Substitutions in a minibinder designed against a bacterial restriction endonuclease

The target, a bacterial restriction endonuclease or one domain of it, had the sequence: MRDLPWTIEKLRALPPFEFENWAVIALGGIPNKVQVGDMGLDGRIFPVGTQPADKGSMFADDWFPIQVKQTDKVGRPDIDAFQAVMEREGENGRQRGFFVAFGYSEDAKRECAAFHKRTGRIIKLLTVQEILDEEHVQKMSLRRNGS

The starting minibinder had the sequence: DEDEVEEFFEFYVEEYRERMGGEVSEEEYEELRPYFRRMYRTLARYFPDFRDYFRERMEAYRRRQ

Modelled complex:
Amino acid sequence: MRDLPWTIEKLRALPPFEFENWAVIALGGIPNKVQVGDMGLDGRIFPVGTQPADKGSMFADDWFPIQVKQTDKVGRPDIDAFQAVMEREGENGRQRGFFVAFGYSEDAKRECAAFHKRTGRIIKLLTVQEILDEEHVQKMSLRRNGS
Amino acid sequence: DEDEVEEFFEFYVEEYRERMGGEVSEEEYEELRPYFRRMYRTLARYFPDFRDYFRERMEAYRRRQ
């Protein structure tokens, strides 16, 4: 973890690989290997205590995909690509996932709503600012003891 | 609440230990804690049904023990 507090400006300046890892880790996920990301995800959240289990849980999803893009405006094509990841055949299909970027077009937001209505699947669109705001609140709670 | 989240973390560690087939070192335990807390808070905040889902999973696990 870096010693300096993260700001929007610092995160914009990161190399894309470091930005992606920051975002995935900030959500509590595990980053994927960058070089093998063909149709791949930038990370995954595992609510089970190990790497992906090869057995389903008693609920639908045993991991949640994370996609990241270092841009101020994620558009419809980016959402379409993530939908394809979530709609993979068999056990690789996912019902809930996260996208992280600095901002989203109105078309991207509308498509996520339409996707949910059409398929029941949820793509939660998060901004870097929302993540930083949540981290700030958490740090203030922890610092009540000093420093 | 913090007591509940800590209870959920202990369950998470028990699942981890079982899947890894052995003991979890103190170093692993302390590395798992921040990962779990971020994961849980993310899922619970953005998927409102996640807390009840996780409690049900914990209770089902404990019935099998």
């Amino acid at each position: 973890m870096r010693d300096l507090p993260w700001t929007i400006e610092k995160l914009r300046a990161l190399p894309p690989f470091e930005f992606e890892n920051w975002a995935v880790i900030a959500l509590g996920g595990i980053p994927n290997k960058v070089q093998v990301g063909d149709m791949g995800l930038d990370g995954r959240i595992f609510p089970v205590g190990t790497q992906p289990a090869d057995k389903g849980s008693m609920f639908a999803d045993d991991w949640f995909p994370i996609q990241v893009k270092q841009t101020d405006k994620v558009g419809r094509p980016d959402i379409d690509a993530f939908q394809a990841v979530m709609e993979r055949e068999g056990e690789n299909g996912r019902q809930r996932g996260f996208f992280v970027a600095f901002g989203y077009s109105e078309d991207a937001k509308r498509e996520c709503a339409a996707f949910h209505k059409r398929t029941g699947r949820i793509i939660k669109l998060l901004t870097v600012q929302e993540i930083l705001d949540e981290e700030h609140v958490q740090k203030m709670s922890l610092r009540r003891n000093g420093s | 609440d913090e007591d509940e989240v800590e209870e959920f973390f202990e369950f998470y560690v028990e699942e981890y230990r079982e899947r890894m087939g052995g003991e979890v070192s103190e170093e692993e335990y302390e590395e798992l804690r921040p990962y779990f807390r971020r994961m849980y808070r993310t899922l619970a905040r953005y998927f409102p049904d996640f807390r009840d889902y996780f409690r049900e999973r914990m209770e089902a696990y404990r019935r099998r023990q």

The site comprised a hydrophobic strand surface (target Ile45, Phe64, Phe98, Ile122 and Leu126), the loops containing Gly28, Pro47 and Phe59, and a polar border including Arg96, Glu134 and Gln138. The binder's second helix lay across it, flanked by the first and third. All structures and outcomes described here were computational predictions, untested by experiment. Each round modified the best design so far, termed the parent sequence, and was judged against it.

(1) The substitutions p.Arg19Phe/p.Met39Gln were predicted to destabilize the complex. Binder Arg19 had rested on target Val48 and Thr50, and binder Met39 on target Gly28, Ile45 and Pro47. The variant could not be placed reliably. A polar amide may have suited the nonpolar surroundings of Met39 poorly, although either change could have been responsible.

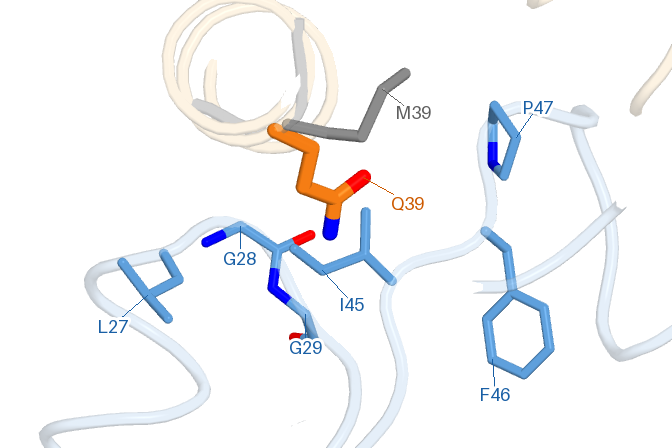
Binder p.Met39Gln overlaid on the earlier pose near target Gly28, Ile45 and Pro47, with the old side chain gray, the new one orange and target residues blue. Dashes in these pictures mark polar contacts in a single prediction; a bond that most other predictions lack is treated as absent in the text.

(2) Predicted stability fell with p.Leu43Ser/p.Arg45Ala. Binder Leu43 had lain against target Ile45, Phe64 and Phe98, while binder Arg45 formed a salt bridge with target Glu134. No dependable binding mode emerged. Serine is too small and polar to replace leucine's packing, and alanine cannot pair charges, so both losses were plausible causes.

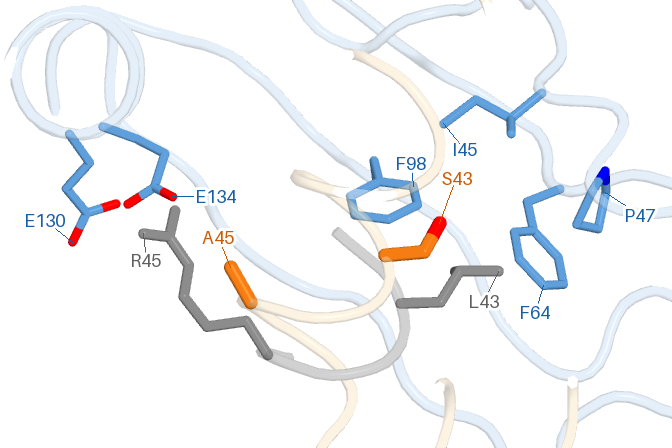
Binder p.Leu43Ser/p.Arg45Ala with target Ile45, Phe64, Phe98 and Glu134.

(3) The pair p.Tyr35Arg/p.Tyr46His was predicted to stabilize the complex and gave the new parent sequence. Binder Tyr35 had only grazed target Gly28 and Gly29, whereas arginine reached target Ile30. Binder His46 kept the tyrosine's contacts with target Phe98 and Lys124, lost Leu126, and added a backbone hydrogen bond to Lys124. Either arginine's reach or the smaller, polar ring may have helped.

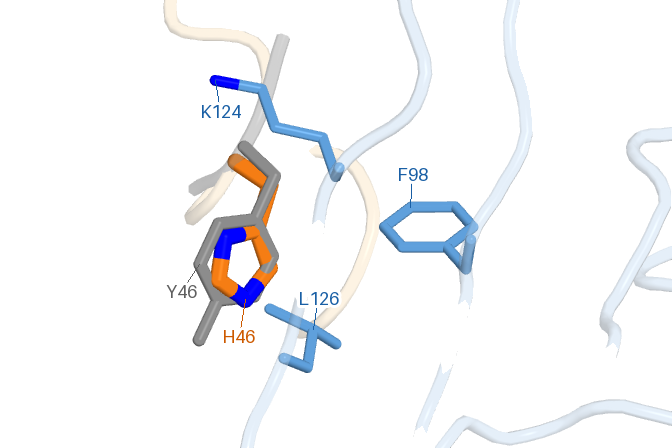
Binder p.Tyr46His with target Phe98, Lys124 and Leu126.

(4) With p.Glu30Gln/p.Asp49Glu, the modelled complex became more stable, and both substitutions were carried forward. Binder residue 30 had no sustained contact in either form. At binder position 49, the longer glutamate lay against target Phe59, whereas aspartate had met Met58. Binder Glu15 also left target Gly49. These small rearrangements did not clearly explain the gain.

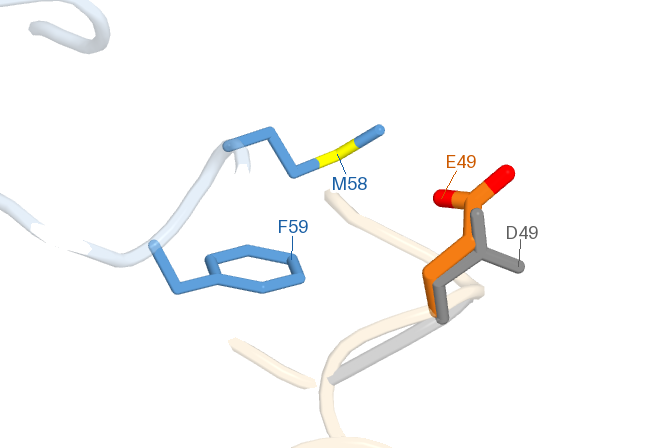
Binder p.Asp49Glu with target Met58 and Phe59.

(5) A large predicted destabilization followed p.Phe11Val/p.Met39Ala. The binder shifted, and its Ala39 touched target Leu27 in place of Gly28, Ile45 and Pro47, presumably because a methyl group could not span the space methionine had filled. Binder residue 11 held no lasting target contact in either form, though shrinking it could have disturbed the binder's own fold.

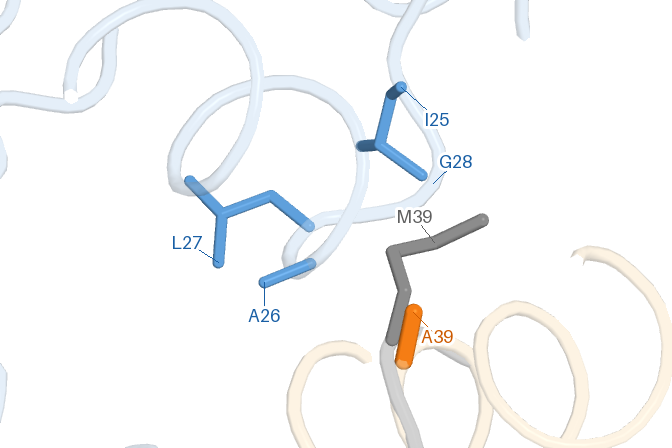
Binder p.Met39Ala near target Leu27 and Gly28, with the old binder superimposed on the new pose.

(6) The substitutions p.Met39Ser/p.Arg64Gln were predicted to destabilize the complex severely. Binder Ser39 retained target Gly28 but lost Ile45 and Pro47, and binder Arg41 lost its contact with target Glu134 and its hydrogen bond to Gln138. Since binder residue 64 stayed clear of the interface, the short, polar serine was the likelier cause.

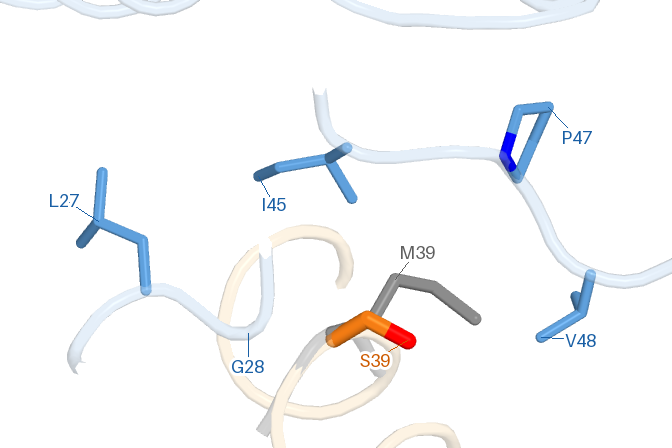
Binder p.Met39Ser with target Gly28, Ile45 and Pro47.

(7) For p.Arg38Ile/p.Met39His, the prediction was a much less stable complex, with no reliable placement of the binder. Binder Arg38 had contacted target Ala26, next to where binder Met39 met target Gly28, Ile45 and Pro47. Branched isoleucine and histidine's rigid ring may have followed this surface less well than the flexible chains they replaced.

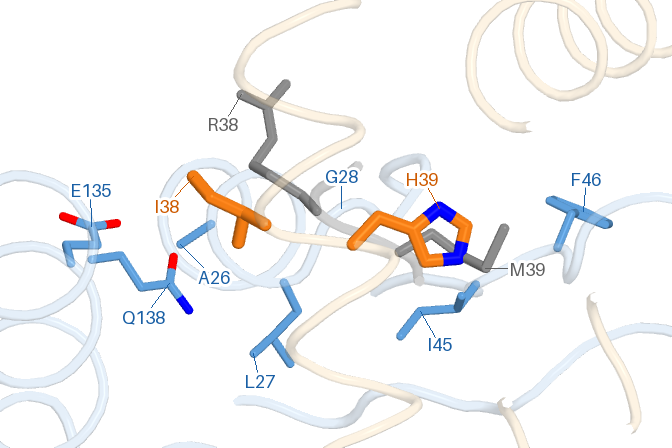
Binder p.Arg38Ile/p.Met39His with target Ala26, Gly28 and Ile45.

(8) The combination p.Arg37His/p.Phe50Met was predicted to stabilize the complex and entered the parent sequence. Binder residue 37 made no persistent contact before or after. Binder Phe50 had leaned on target Phe59, but methionine settled against Pro47 and Phe64. Binder Tyr53 and Phe54 also gained target Pro47, while binder Phe47 left target Phe59. The pliable methionine may have let the third helix close around the proline.

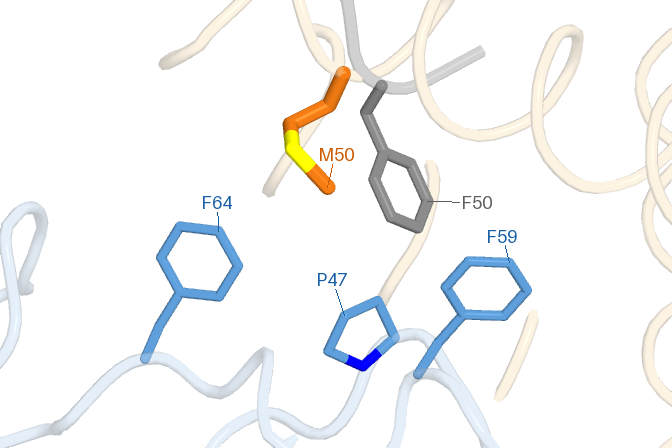
Binder p.Phe50Met with target Pro47, Phe59 and Phe64.

(9) The modelled complex was destabilized by p.Glu31Ala/p.Met39Ala. Binder residue 31 remained off the interface, and binder Ala39 only brushed target Leu27, Gly28, Ile45 and Phe46. Its contact with target Pro47 disappeared, as did those of binder Met50 and Tyr53. A second setback with alanine, now with a different partner substitution, suggested that Met39 supported the surrounding packing.

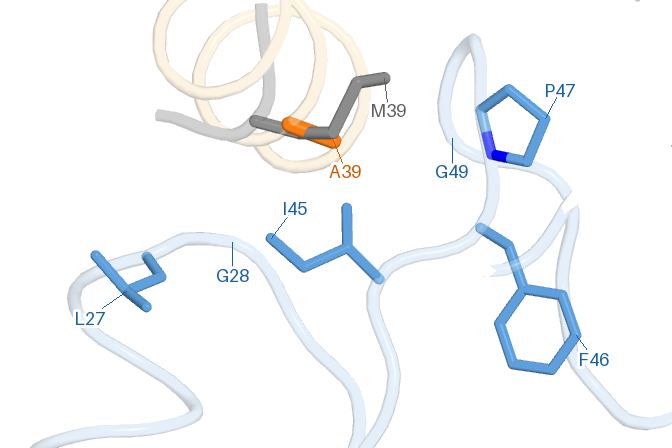
Binder p.Met39Ala with target Gly28, Ile45 and Pro47.

(10) Introducing p.Arg35Asn/p.Arg38Phe sharply lowered predicted stability and left the binding mode uncertain. Binder Arg35 had contacted target Ile30, while binder Arg38 lay on target Ala26 and hydrogen-bonded to the Ile25 backbone. Asparagine has less reach than arginine, and a phenyl ring cannot donate that bond.

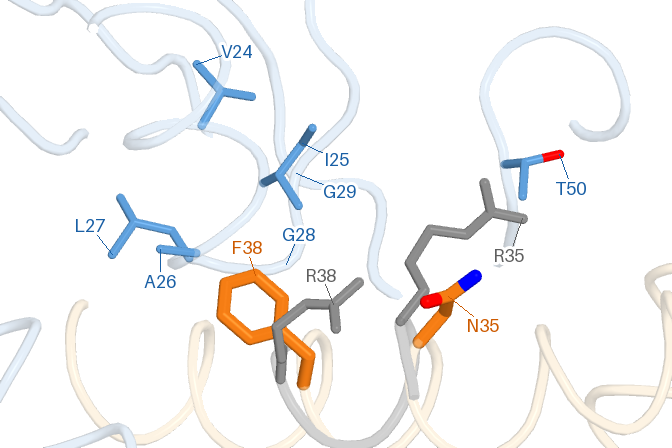
Binder p.Arg35Asn/p.Arg38Phe overlaid on the earlier pose near target Ile25, Ala26 and Gly28.

(11) The pair p.Arg19Asn/p.Arg41Asn was predicted to destabilize the complex greatly. Binder Arg19 had only skimmed target Gly49 and Thr50, and binder Arg41 target Glu134. Asn19 made no sustained contact, and Asn41 merely grazed target Gln138. The binder moved: its Glu49 and Met50 met target Met58 and its Tyr53 hydrogen-bonded to the target Gln51 backbone, but its Met39, Met50 and Tyr53 all left target Pro47. That loss may have been costly, although the arginines' faint contacts did not explain the movement.

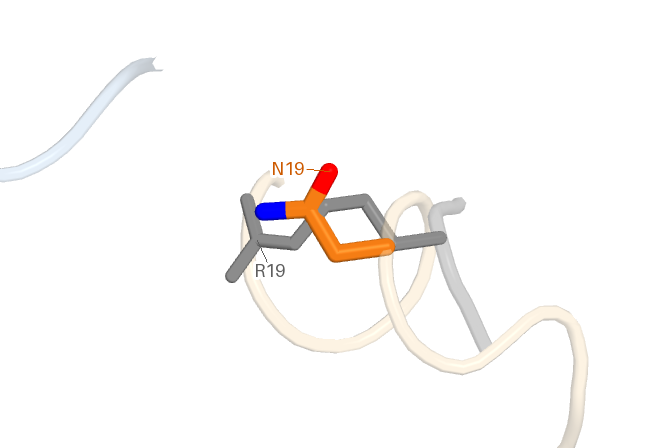
Binder p.Arg19Asn, with the old binder superimposed on the new pose and no target residue close enough to draw.

(12) Predicted stability was essentially unchanged by p.Arg35Asn/p.Arg45Glu, and the parent sequence was retained. Binder residue 35 moved from target Ile30 to Gly28, and binder Glu45 replaced the salt bridge to target Glu134 with a like-charge approach. Binder Met50 also lost target Pro47. New contacts may have compensated: binder His37 formed a backbone hydrogen bond with target Gln138, and binder Arg41 bonded to the target Ala26 backbone and touched Glu135. This tolerance pointed tentatively to p.Leu43Ser and p.Arg38Phe as the main liabilities in rounds 2 and 10.

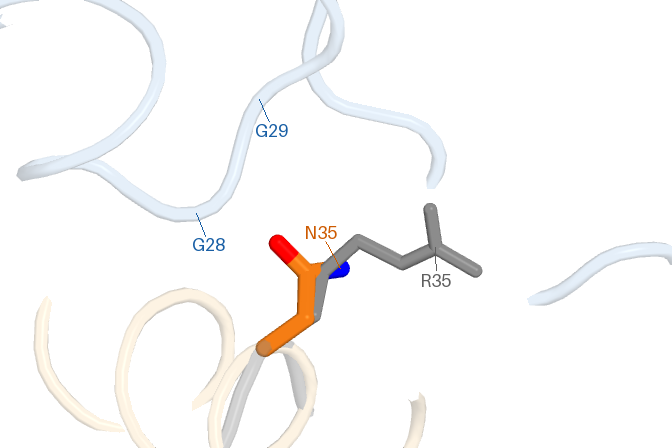
Binder p.Arg35Asn near target Gly28 and Gly29, with the old binder superimposed on the new pose.

(13) The substitutions p.His46Asn/p.Phe54Trp were predicted to destabilize the complex markedly, and no trustworthy pose was obtained. Binder His46 had contacted target Phe98 and Lys124, with a backbone hydrogen bond to the latter, and binder Phe54 had met target Pro47. Asparagine may have offered too little surface, or tryptophan too much bulk.

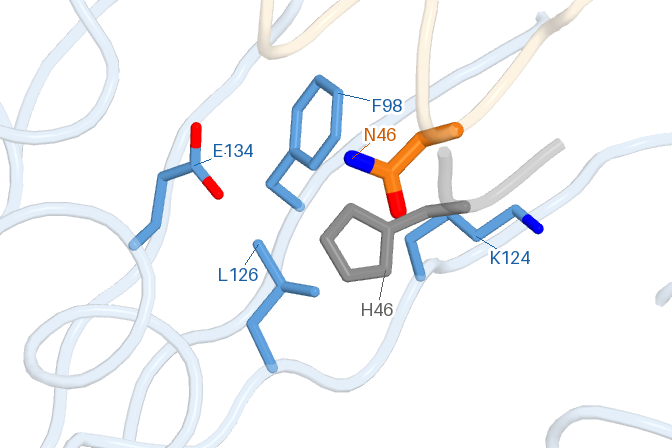
Binder p.His46Asn with target Phe98, Lys124 and Leu126.

(14) Predicted stability dropped steeply with p.Arg38Ile/p.Thr42Ala. Binder Ile38 lay on target Leu27 and Gly28, without arginine's Ala26 contact or its hydrogen bond to the Ile25 backbone. Binder Ala42 still touched target Leu27 but lost threonine's bond to that residue's backbone and its contact with Phe98. Binder Arg41 gained target Gln138, which apparently could not offset the removal of the hydrogen-bond donors.

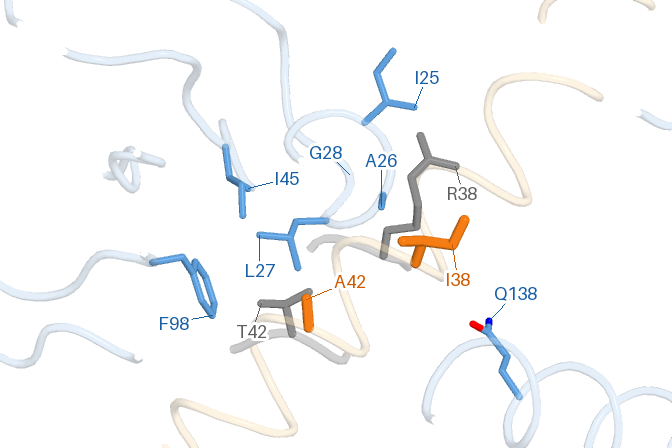
Binder p.Arg38Ile/p.Thr42Ala with target Ile25, Ala26, Leu27 and Phe98.

(15) A far less stable complex was predicted for p.His46Phe/p.Tyr53Asp. Binder Phe46 kept target Phe98 and Lys124 and added Leu126, but the backbone hydrogen bond to Lys124 disappeared. Binder Asp53 lost the tyrosine's contact with target Pro47, and binder Met50 also left the proline. A short carboxylate is a poor replacement for a ring on a nonpolar surface, though the two effects were not separated.

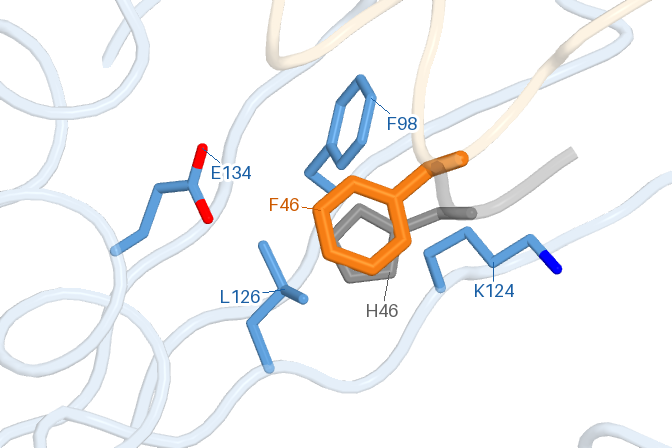
Binder p.His46Phe with target Phe98, Lys124 and Leu126.

(16) The pair p.Asp3Glu/p.Pro34Val was predicted to stabilize the complex and was kept. Neither binder position held a steady contact before or after, although binder Arg35 gained target Gly28. Removing a proline may have regularized the second helix, but the contacts alone did not account for the gain.

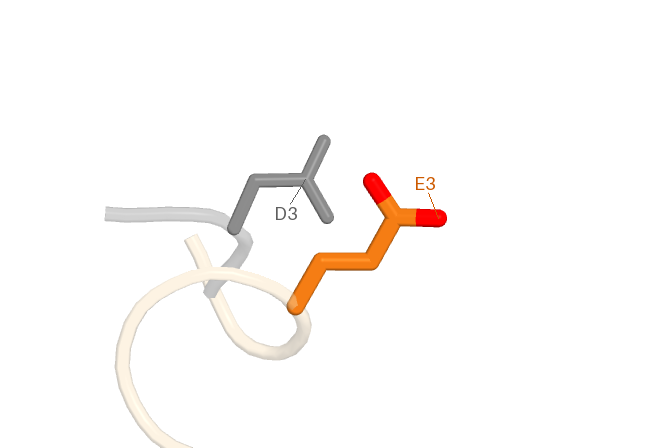
Binder p.Asp3Glu, with no target residue close enough to draw.

The best design combined the substitutions of rounds 3, 4, 8 and 16, and was predicted to form a far more stable complex than the starting minibinder, with a confidently modelled interface. Its sequence was: DEEEVEEFFEFYVEEYRERMGGEVSEEEYQELRVRFHRMYRTLARHFPEMRDYFRERMEAYRRRQ

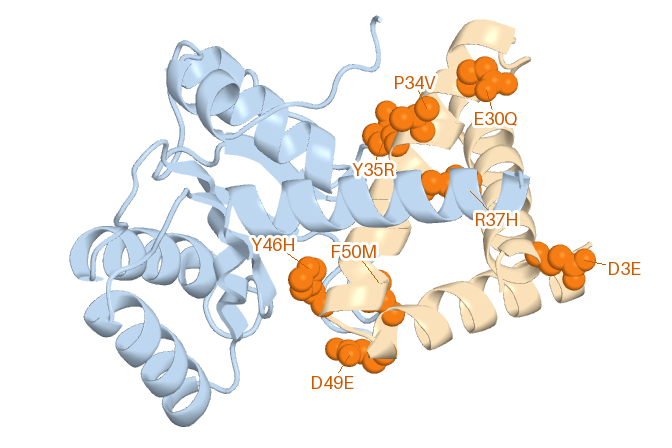
The final complex, with the target pale blue, the binder pale orange and side chains that differ from the start as orange spheres.

Because substitutions came in pairs, preferences at single positions remained inferences. The predictions favored a hydrophobic center, with binder Met39 spanning target Gly28, Ile45 and Pro47, and binder Leu43 and Phe47 covering target Phe64 and Phe98. They also favored enclosing target Pro47 with flexible Met50 and aromatic Tyr53 and Phe54 from the binder's third helix. At the margins, the preferred binder residues were hydrogen-bond donors (Arg38 and Thr42) beside the backbone of target Ile25 to Leu27, and a compact polar ring (His46) against target Phe98 and Lys124. Binder Glu49 finally paired with target Arg96, whereas the salt bridge from binder Arg45 to target Glu134 appeared replaceable. The predictions argued against small or polar residues at binder positions 39 and 43, against nonpolar replacements at 38 and 42, and against changes that drew several binder side chains away from target Pro47.